# Mutating a minibinder against a DUF4136 protein

The target is a DUF4136 domain-containing protein from Gammaproteobacteria.

Target sequence: MTRLFVPALALLSLVGCSSPAKQAVQIAPEASSAQYQSFSVAPIRAPGHRLDLEQRFTTAVVRALQAKGYELQQNADMQVIYALGLSKESGVELKPVQVAGATYTQTLTTEEERARLALRILDSRSKAVLFQVAISRQLHNPDMSQERFDQGVAKLLADFPARR

Starting binder sequence: LNISEEKLKQMLALLPNSLGEIEEFLRRFRERGEDSVDSFLEFFREYFKDEPGEEFEFIYESIEHQLRRAQ

Structure prediction before any mutation:
Amino acid sequence: MTRLFVPALALLSLVGCSSPAKQAVQIAPEASSAQYQSFSVAPIRAPGHRLDLEQRFTTAVVRALQAKGYELQQNADMQVIYALGLSKESGVELKPVQVAGATYTQTLTTEEERARLALRILDSRSKAVLFQVAISRQLHNPDMSQERFDQGVAKLLADFPARR
Amino acid sequence: LNISEEKLKQMLALLPNSLGEIEEFLRRFRERGEDSVDSFLEFFREYFKDEPGEEFEFIYESIEHQLRRAQ
């Protein structure tokens, strides 16, 4: 009797994906066209912009797209635009401590960082969106090395088609 | 605004909206006859007021940041 639910559960799983109006990752079918051979990268400086992170992220994007066979050029077929920003969040912890037999509540302030990214790959002429992603995540002991940026961006772009 | 229209369209391409919607927004802004960063951002927020979520807010903040730095 439940055999009919197996196909419905698969459809419900697809429908059960988060549906905010702005999806985390979307790829246009046209992104696999052979017309796309080259790219440029144009950072947009967001609040919490850091020059060192911008350099690492741009390098990681370049490496990821070059590994897919695309060529970096100023007047390119595609344009990668992105905004990357870090913000600090102040947190509060309440911690019981005992002094001279009395219990007090100690207030501890904490600082955590939140990374926000919006990235698009556009057809340079039409401005059609070939790829889009938005990320907001809290950072805990972040490894901000080039290697981690390379790995993260390679995963972010994993489904973007290789150059034909 | 002290920014090229090309650069402005590039920044607005971070929005999930279609190019046609972005061009209509810019057309309506130009009809207002105002050209300050504050008037742009006020109209931007009103025009897109029904766009929810953290992504839209980050994109708005990024556009504001870039525009104010360009002045």

All structures and binding effects here are computed, not measured.

## p.Gln10Leu

How does the starting binder respond to leucine in place of Gln10, in helix 1?

Result: The candidate is a better predicted binder. Leucine gives up a hydrogen bond to target Gln79 but packs against that residue, keeps Ile81 and reaches Lys127, suggesting that this patch suits a nonpolar side chain. The candidate becomes the parent sequence, the base for further mutations.

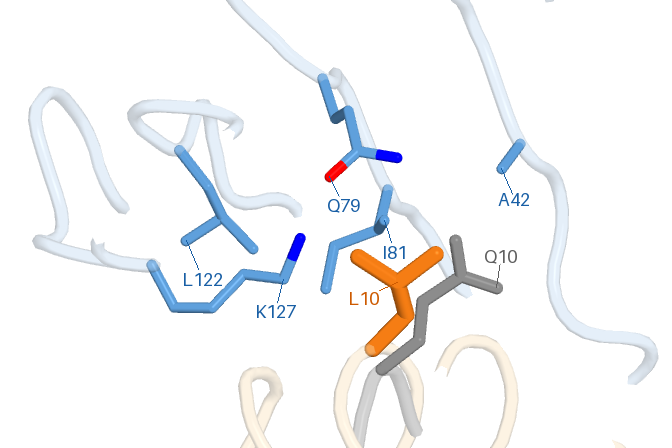
p.Gln10Leu (old side chain gray, new orange) with target Gln79, Ile81 and Lys127 (blue). Only one of the repeated predictions is pictured each time, with dashes for its possible hydrogen bonds; the text follows the consensus of the predictions, so the two can differ.

## p.Leu15Gln

What does glutamine do at position 15 of helix 1?

Result: The mutation is computed to be favorable and is kept. Leu15 only grazes target Arg120, whereas Gln15 hydrogen-bonds to it through the backbone. Binder Asn17 and the backbones of Ala13 and Pro16 also gain bonds to this arginine, although Leu10, Ala13 and Leu14 lose some packing. The end of the helix may settle more snugly around the positive charge.

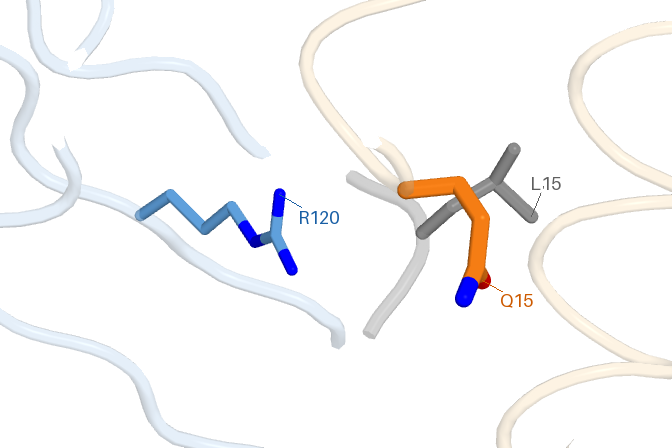
p.Leu15Gln beside target Arg120.

## p.Leu19Asp + p.Phe58His

What happens with aspartate in helix 2 and histidine in helix 4?

Result: This is a far poorer predicted binder, with no reliable placement on the target. In the parent sequence, Leu19 rests against target Ser126 and Lys127, while Phe58 covers target Ala46, Ala83, Leu84, Arg116, Leu117 and Ala118. Both mutations make a packing residue more polar, and their effects cannot be separated.

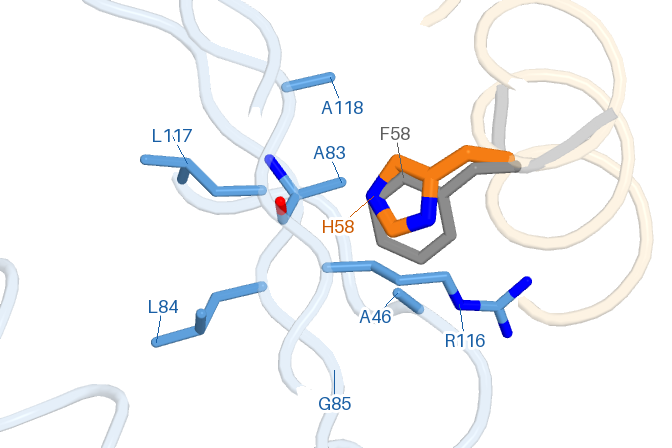
p.Phe58His, overlaid on the parent pose, among target Ala46, Ala83 and Ala118.

## p.Phe58Glu

How does glutamate fare in place of Phe58?

Result: It is computed to be strongly unfavorable, and no trustworthy complex emerges. Losing the ring and putting a charge on the largely nonpolar patch around target Ala83 and Ala118 probably removes an anchor.

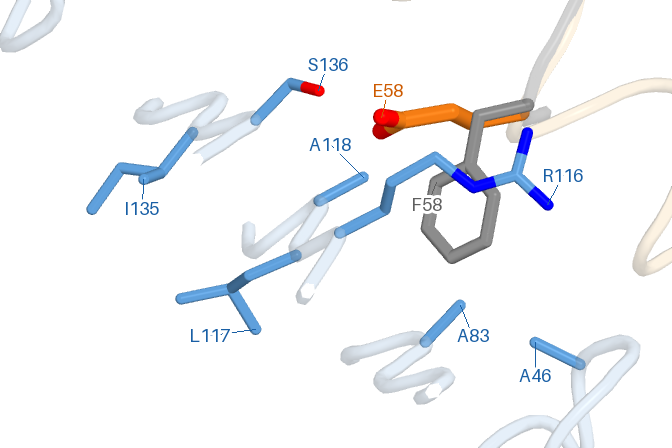
p.Phe58Glu, overlaid on the parent pose, near target Ala83, Arg116 and Ala118.

## p.Leu14Phe + p.Ile22Leu

What follows from phenylalanine in helix 1 together with leucine in helix 2?

Result: The pair gives a much poorer predicted binder. Phe14 keeps leucine's contacts with target Ile44, Ile81 and Arg120 and adds Tyr82, Ala83 and Ala118. However, binder position 22 lets go of target Lys127, and binder Asn17 loses its bond to target Arg120. Either mutation could be responsible, and extra contacts evidently guarantee nothing.

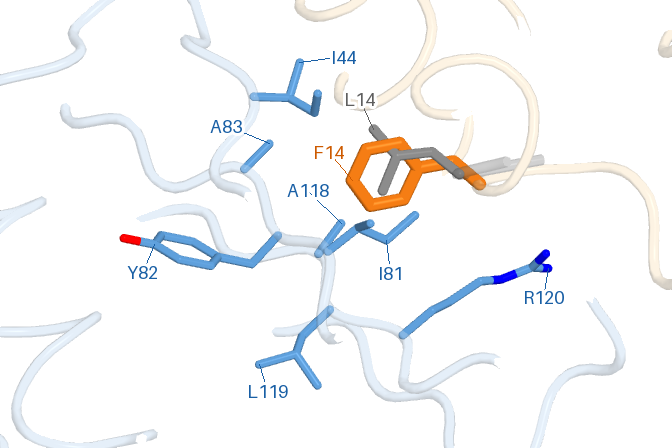
p.Leu14Phe among target Ile44, Ile81, Tyr82 and Arg120.

## p.Asn17Ile

Does isoleucine at loop position 17 change the prediction?

Result: The mutation is computed to be roughly neutral, so the parent sequence stays. Hydrogen bonds to target Arg120 vanish from binder positions 13, 15, 16 and 17, and Ile17 merely brushes target Lys127. New contacts may compensate: binder Glu55 forms a salt bridge with Arg120, and binder Pro16 meets target Gln132.

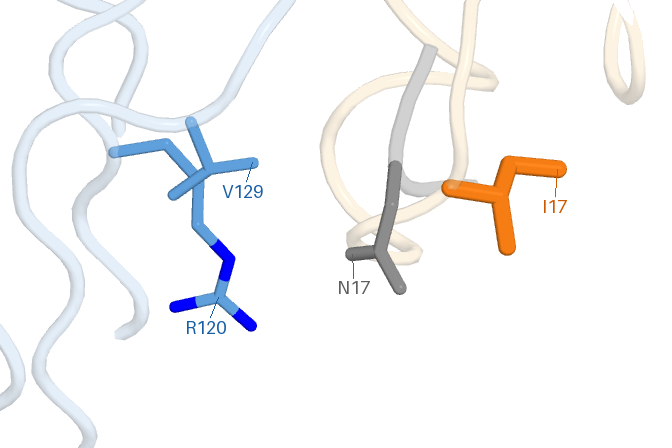
p.Asn17Ile near target Arg120 and Val129.

## p.Phe58Arg

What is the effect of arginine at binder position 58?

Result: The candidate is a far poorer predicted binder and cannot be placed with confidence. Like glutamate, arginine brings a charge to the patch that phenylalanine covers. Since neither sign is tolerated, hydrophobic packing is probably what this site needs.

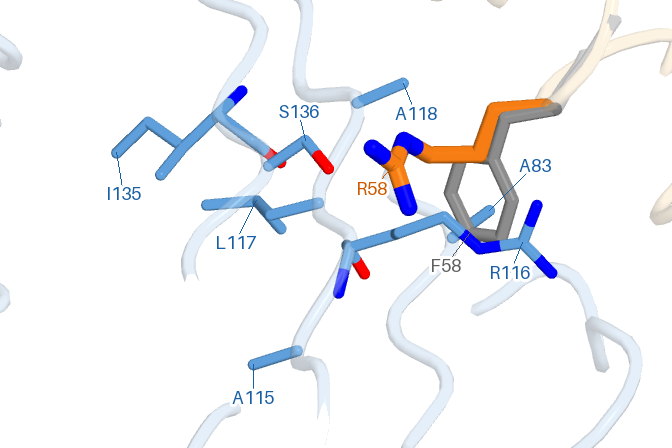
p.Phe58Arg, overlaid on the parent pose, near target Ala83, Arg116 and Ala118.

## p.Asn17Pro

How does the binder's loop take proline instead of Asn17?

Result: Proline is computed to be unfavorable. It loses the same bonds to target Arg120 as isoleucine and likewise only skims target Lys127. Helix 1 gains contacts with target Leu122 and Lys127, but no salt bridge to Arg120 appears. That absence, or proline's rigid backbone, may explain the difference.

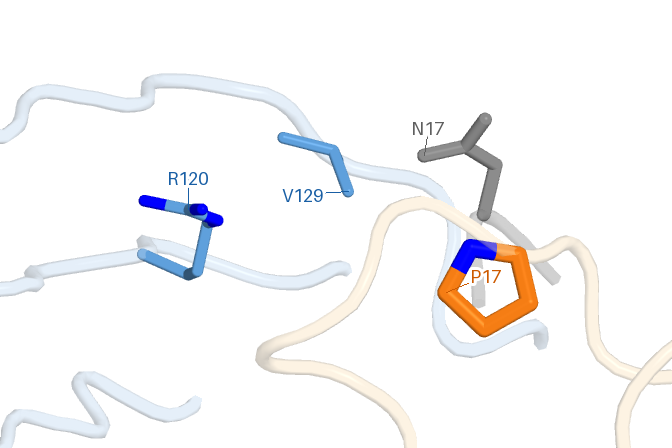
p.Asn17Pro near target Arg120 and Val129.

## p.Ile22Trp

What if tryptophan replaces Ile22 in helix 2?

Result: A poorer predicted binder results. Isoleucine lies against target Lys127, whereas tryptophan finds no lasting contact. The backbones of binder residues 13, 15 and 16 also release target Arg120, though helix 1 gains contacts elsewhere. The bulky ring may shift this part of the binder.

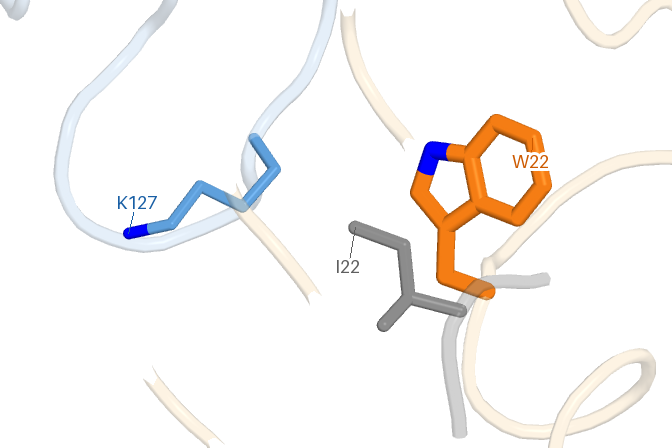
p.Ile22Trp with target Lys127.

## p.Leu19Tyr

How does tyrosine compare with Leu19 in helix 2?

Result: The candidate is a comparable predicted binder and is not adopted. Tyr19 hardly reaches target Ser126, giving up leucine's backbone hydrogen bond there and its packing against Lys127. Binder Pro16, Asn17 and Ile22 lose contacts too. Gains in helix 1, including a salt bridge from Glu6 to target Lys127, may offset these losses.

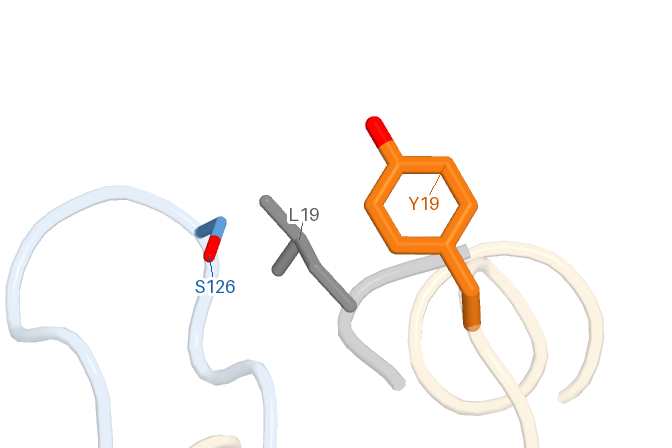
p.Leu19Tyr near target Ser126, with the old binder overlaid on the new pose.

## p.Glu61Asp

What comes of shortening the acidic side chain at position 61 in helix 4?

Result: The change is computed to be unfavorable. Aspartate still touches target Pro47 but loses the salt bridge to target Arg116, probably because it is one methylene shorter. Binder Glu54 pairs with that arginine instead, apparently without making up the loss.

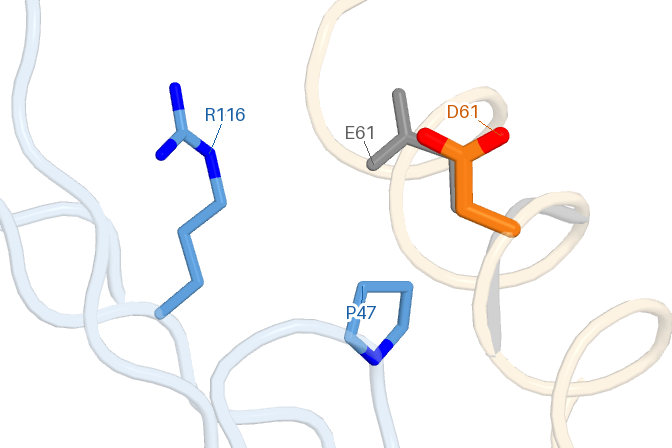
p.Glu61Asp with target Pro47 and Arg116.

## p.Pro16Ala

What does alanine do in place of the loop residue Pro16?

Result: It yields a better predicted binder, which becomes the parent sequence. Both residues make a backbone hydrogen bond to target Arg120, so the contacts do not explain the gain. A less constrained loop is one possibility.

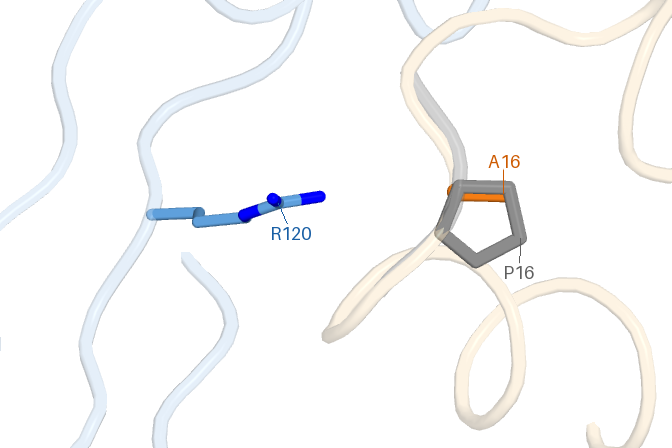
p.Pro16Ala beside target Arg120.

## p.Leu10Ile

Does it matter whether helix 1 carries leucine or isoleucine at position 10?

Result: The swap is computed to be about neutral, and leucine stays. Packing moves from target Ile81 to target Ile44, plausibly an even trade of hydrophobic contacts.

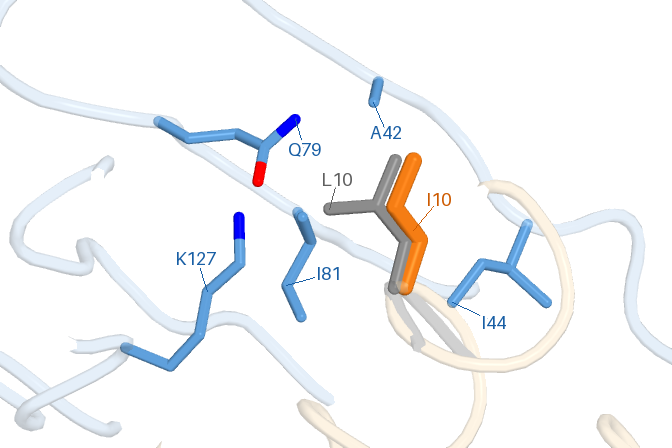
p.Leu10Ile near target Ile44 and Ile81.

## p.Ile22Asp

How does aspartate fare at binder position 22, next to target Lys127?

Result: This candidate is a much poorer predicted binder. Despite the opposite charges, aspartate makes only glancing contact with the lysine that isoleucine packs against. Binder Leu19 also loses Lys127 and its bond to target Ser126, and binder Gln15 releases target Arg120. The lysine may serve here mainly as a hydrocarbon surface.

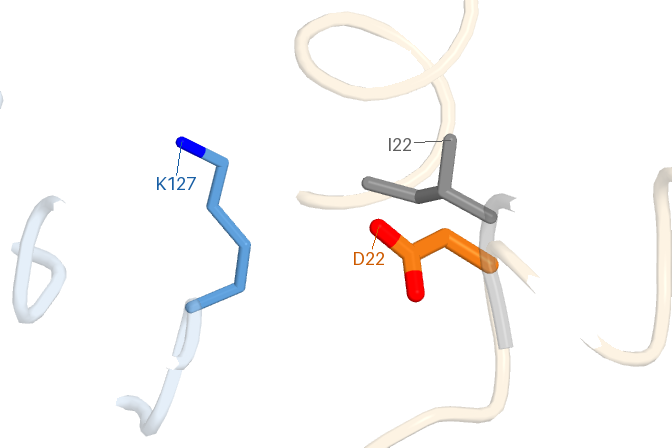
p.Ile22Asp with target Lys127.

## p.Gln15Tyr + p.Leu19Thr

What is the joint effect of tyrosine in helix 1 and threonine in helix 2?

Result: Together they are computed to be unfavorable. Tyr15 retains the backbone bond to target Arg120. Thr19 adds hydrogen bonds to the backbones of target Arg125 and Ser126 but leaves Lys127, and binder Leu14 slips off target Ile44. Lost packing may outweigh the new bonds, though neither mutation can be singled out.

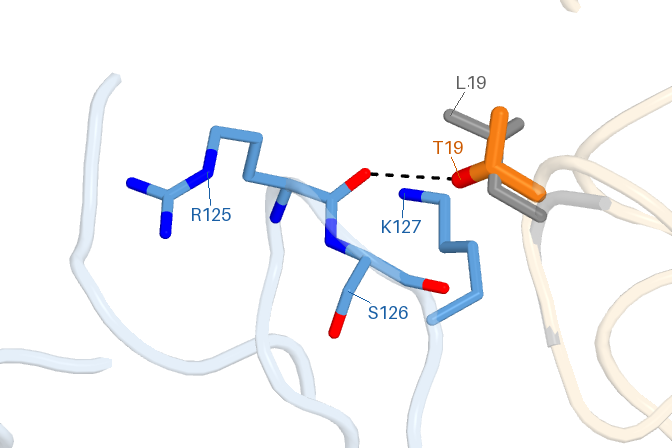
p.Leu19Thr with target Arg125, Ser126 and Lys127.

## p.Arg69Asn

What happens when asparagine replaces Arg69 in helix 4?

Result: Predicted binding is essentially unchanged, and the parent sequence stands. Arg69 lies near the like charge of target Arg45, while asparagine has no persistent contact. Any repulsion relieved is probably weak.

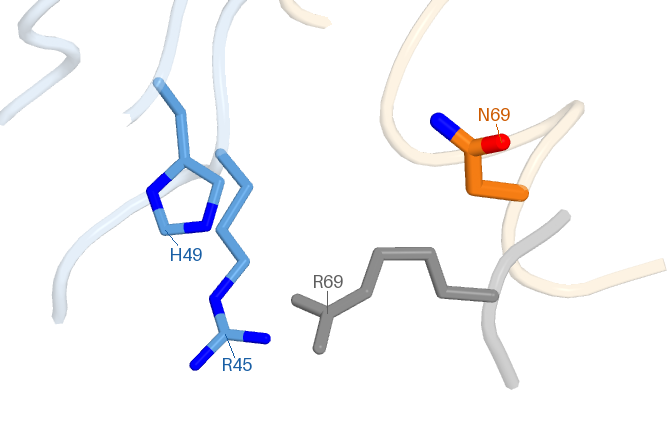
p.Arg69Asn near target Arg45 and His49.

## p.Glu55Asp + p.Ser62Val

How do aspartate at loop position 55 and valine in helix 4 perform together?

Result: The candidate is a better predicted binder, and both mutations are kept. Asp55 touches target Ala134 as glutamate does, while Val62 keeps serine's contact with target Ala46 and adds Ala83. Some contacts elsewhere lapse, including binder Met11 with target Ile44. Valine may extend the hydrophobic packing beside binder Phe58, but neither mutation is tested alone.

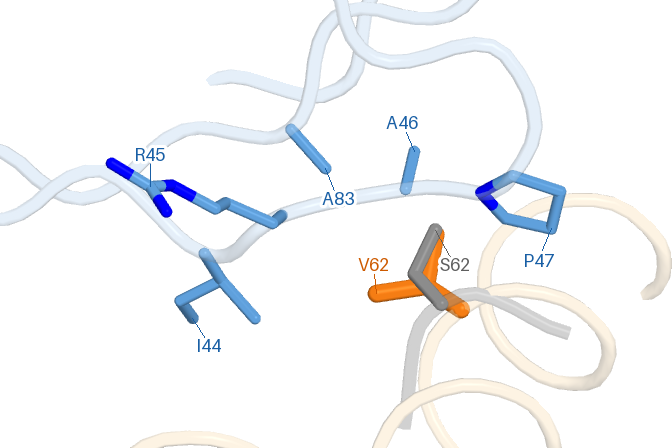
p.Ser62Val with target Ala46 and Ala83.

## The final design and what the target wants

The best design carries p.Gln10Leu + p.Leu15Gln + p.Pro16Ala + p.Glu55Asp + p.Ser62Val and is a far better predicted binder than the start.

Final sequence: LNISEEKLKLMLALQANSLGEIEEFLRRFRERGEDSVDSFLEFFREYFKDEPGEDFEFIYEVIEHQLRRAQ

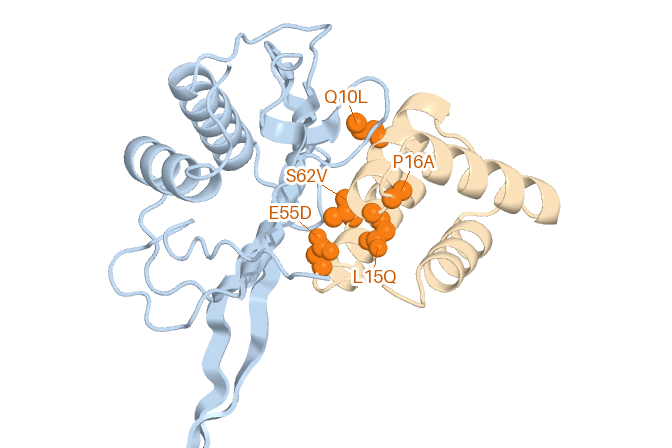
The final complex, with the target pale blue, the binder pale orange and mutated side chains as orange spheres.

The predictions favor a hydrophobic anchor, binder Phe58, on the target patch around Ala46, Ala83 and Ala118, with Val62 alongside in the best design. They also favor aliphatic residues at binder positions 10 and 14, facing target Ile44 and Ile81, and isoleucine at 22, against target Lys127. Binder position 19 accepts leucine or tyrosine.

Among polar contacts, they favor backbone hydrogen bonds from binder residues 13 to 16 to target Arg120, with glutamine at 15 and alanine at 16, and a glutamate at binder position 61 to reach target Arg116.

They disfavor charge at binder position 58, aspartate or tryptophan at 22, proline at 17 and a shorter acid at 61. Phenylalanine at 14, tyrosine at 15, aspartate or threonine at 19 and histidine at 58 are suspect, but appear only in paired mutations.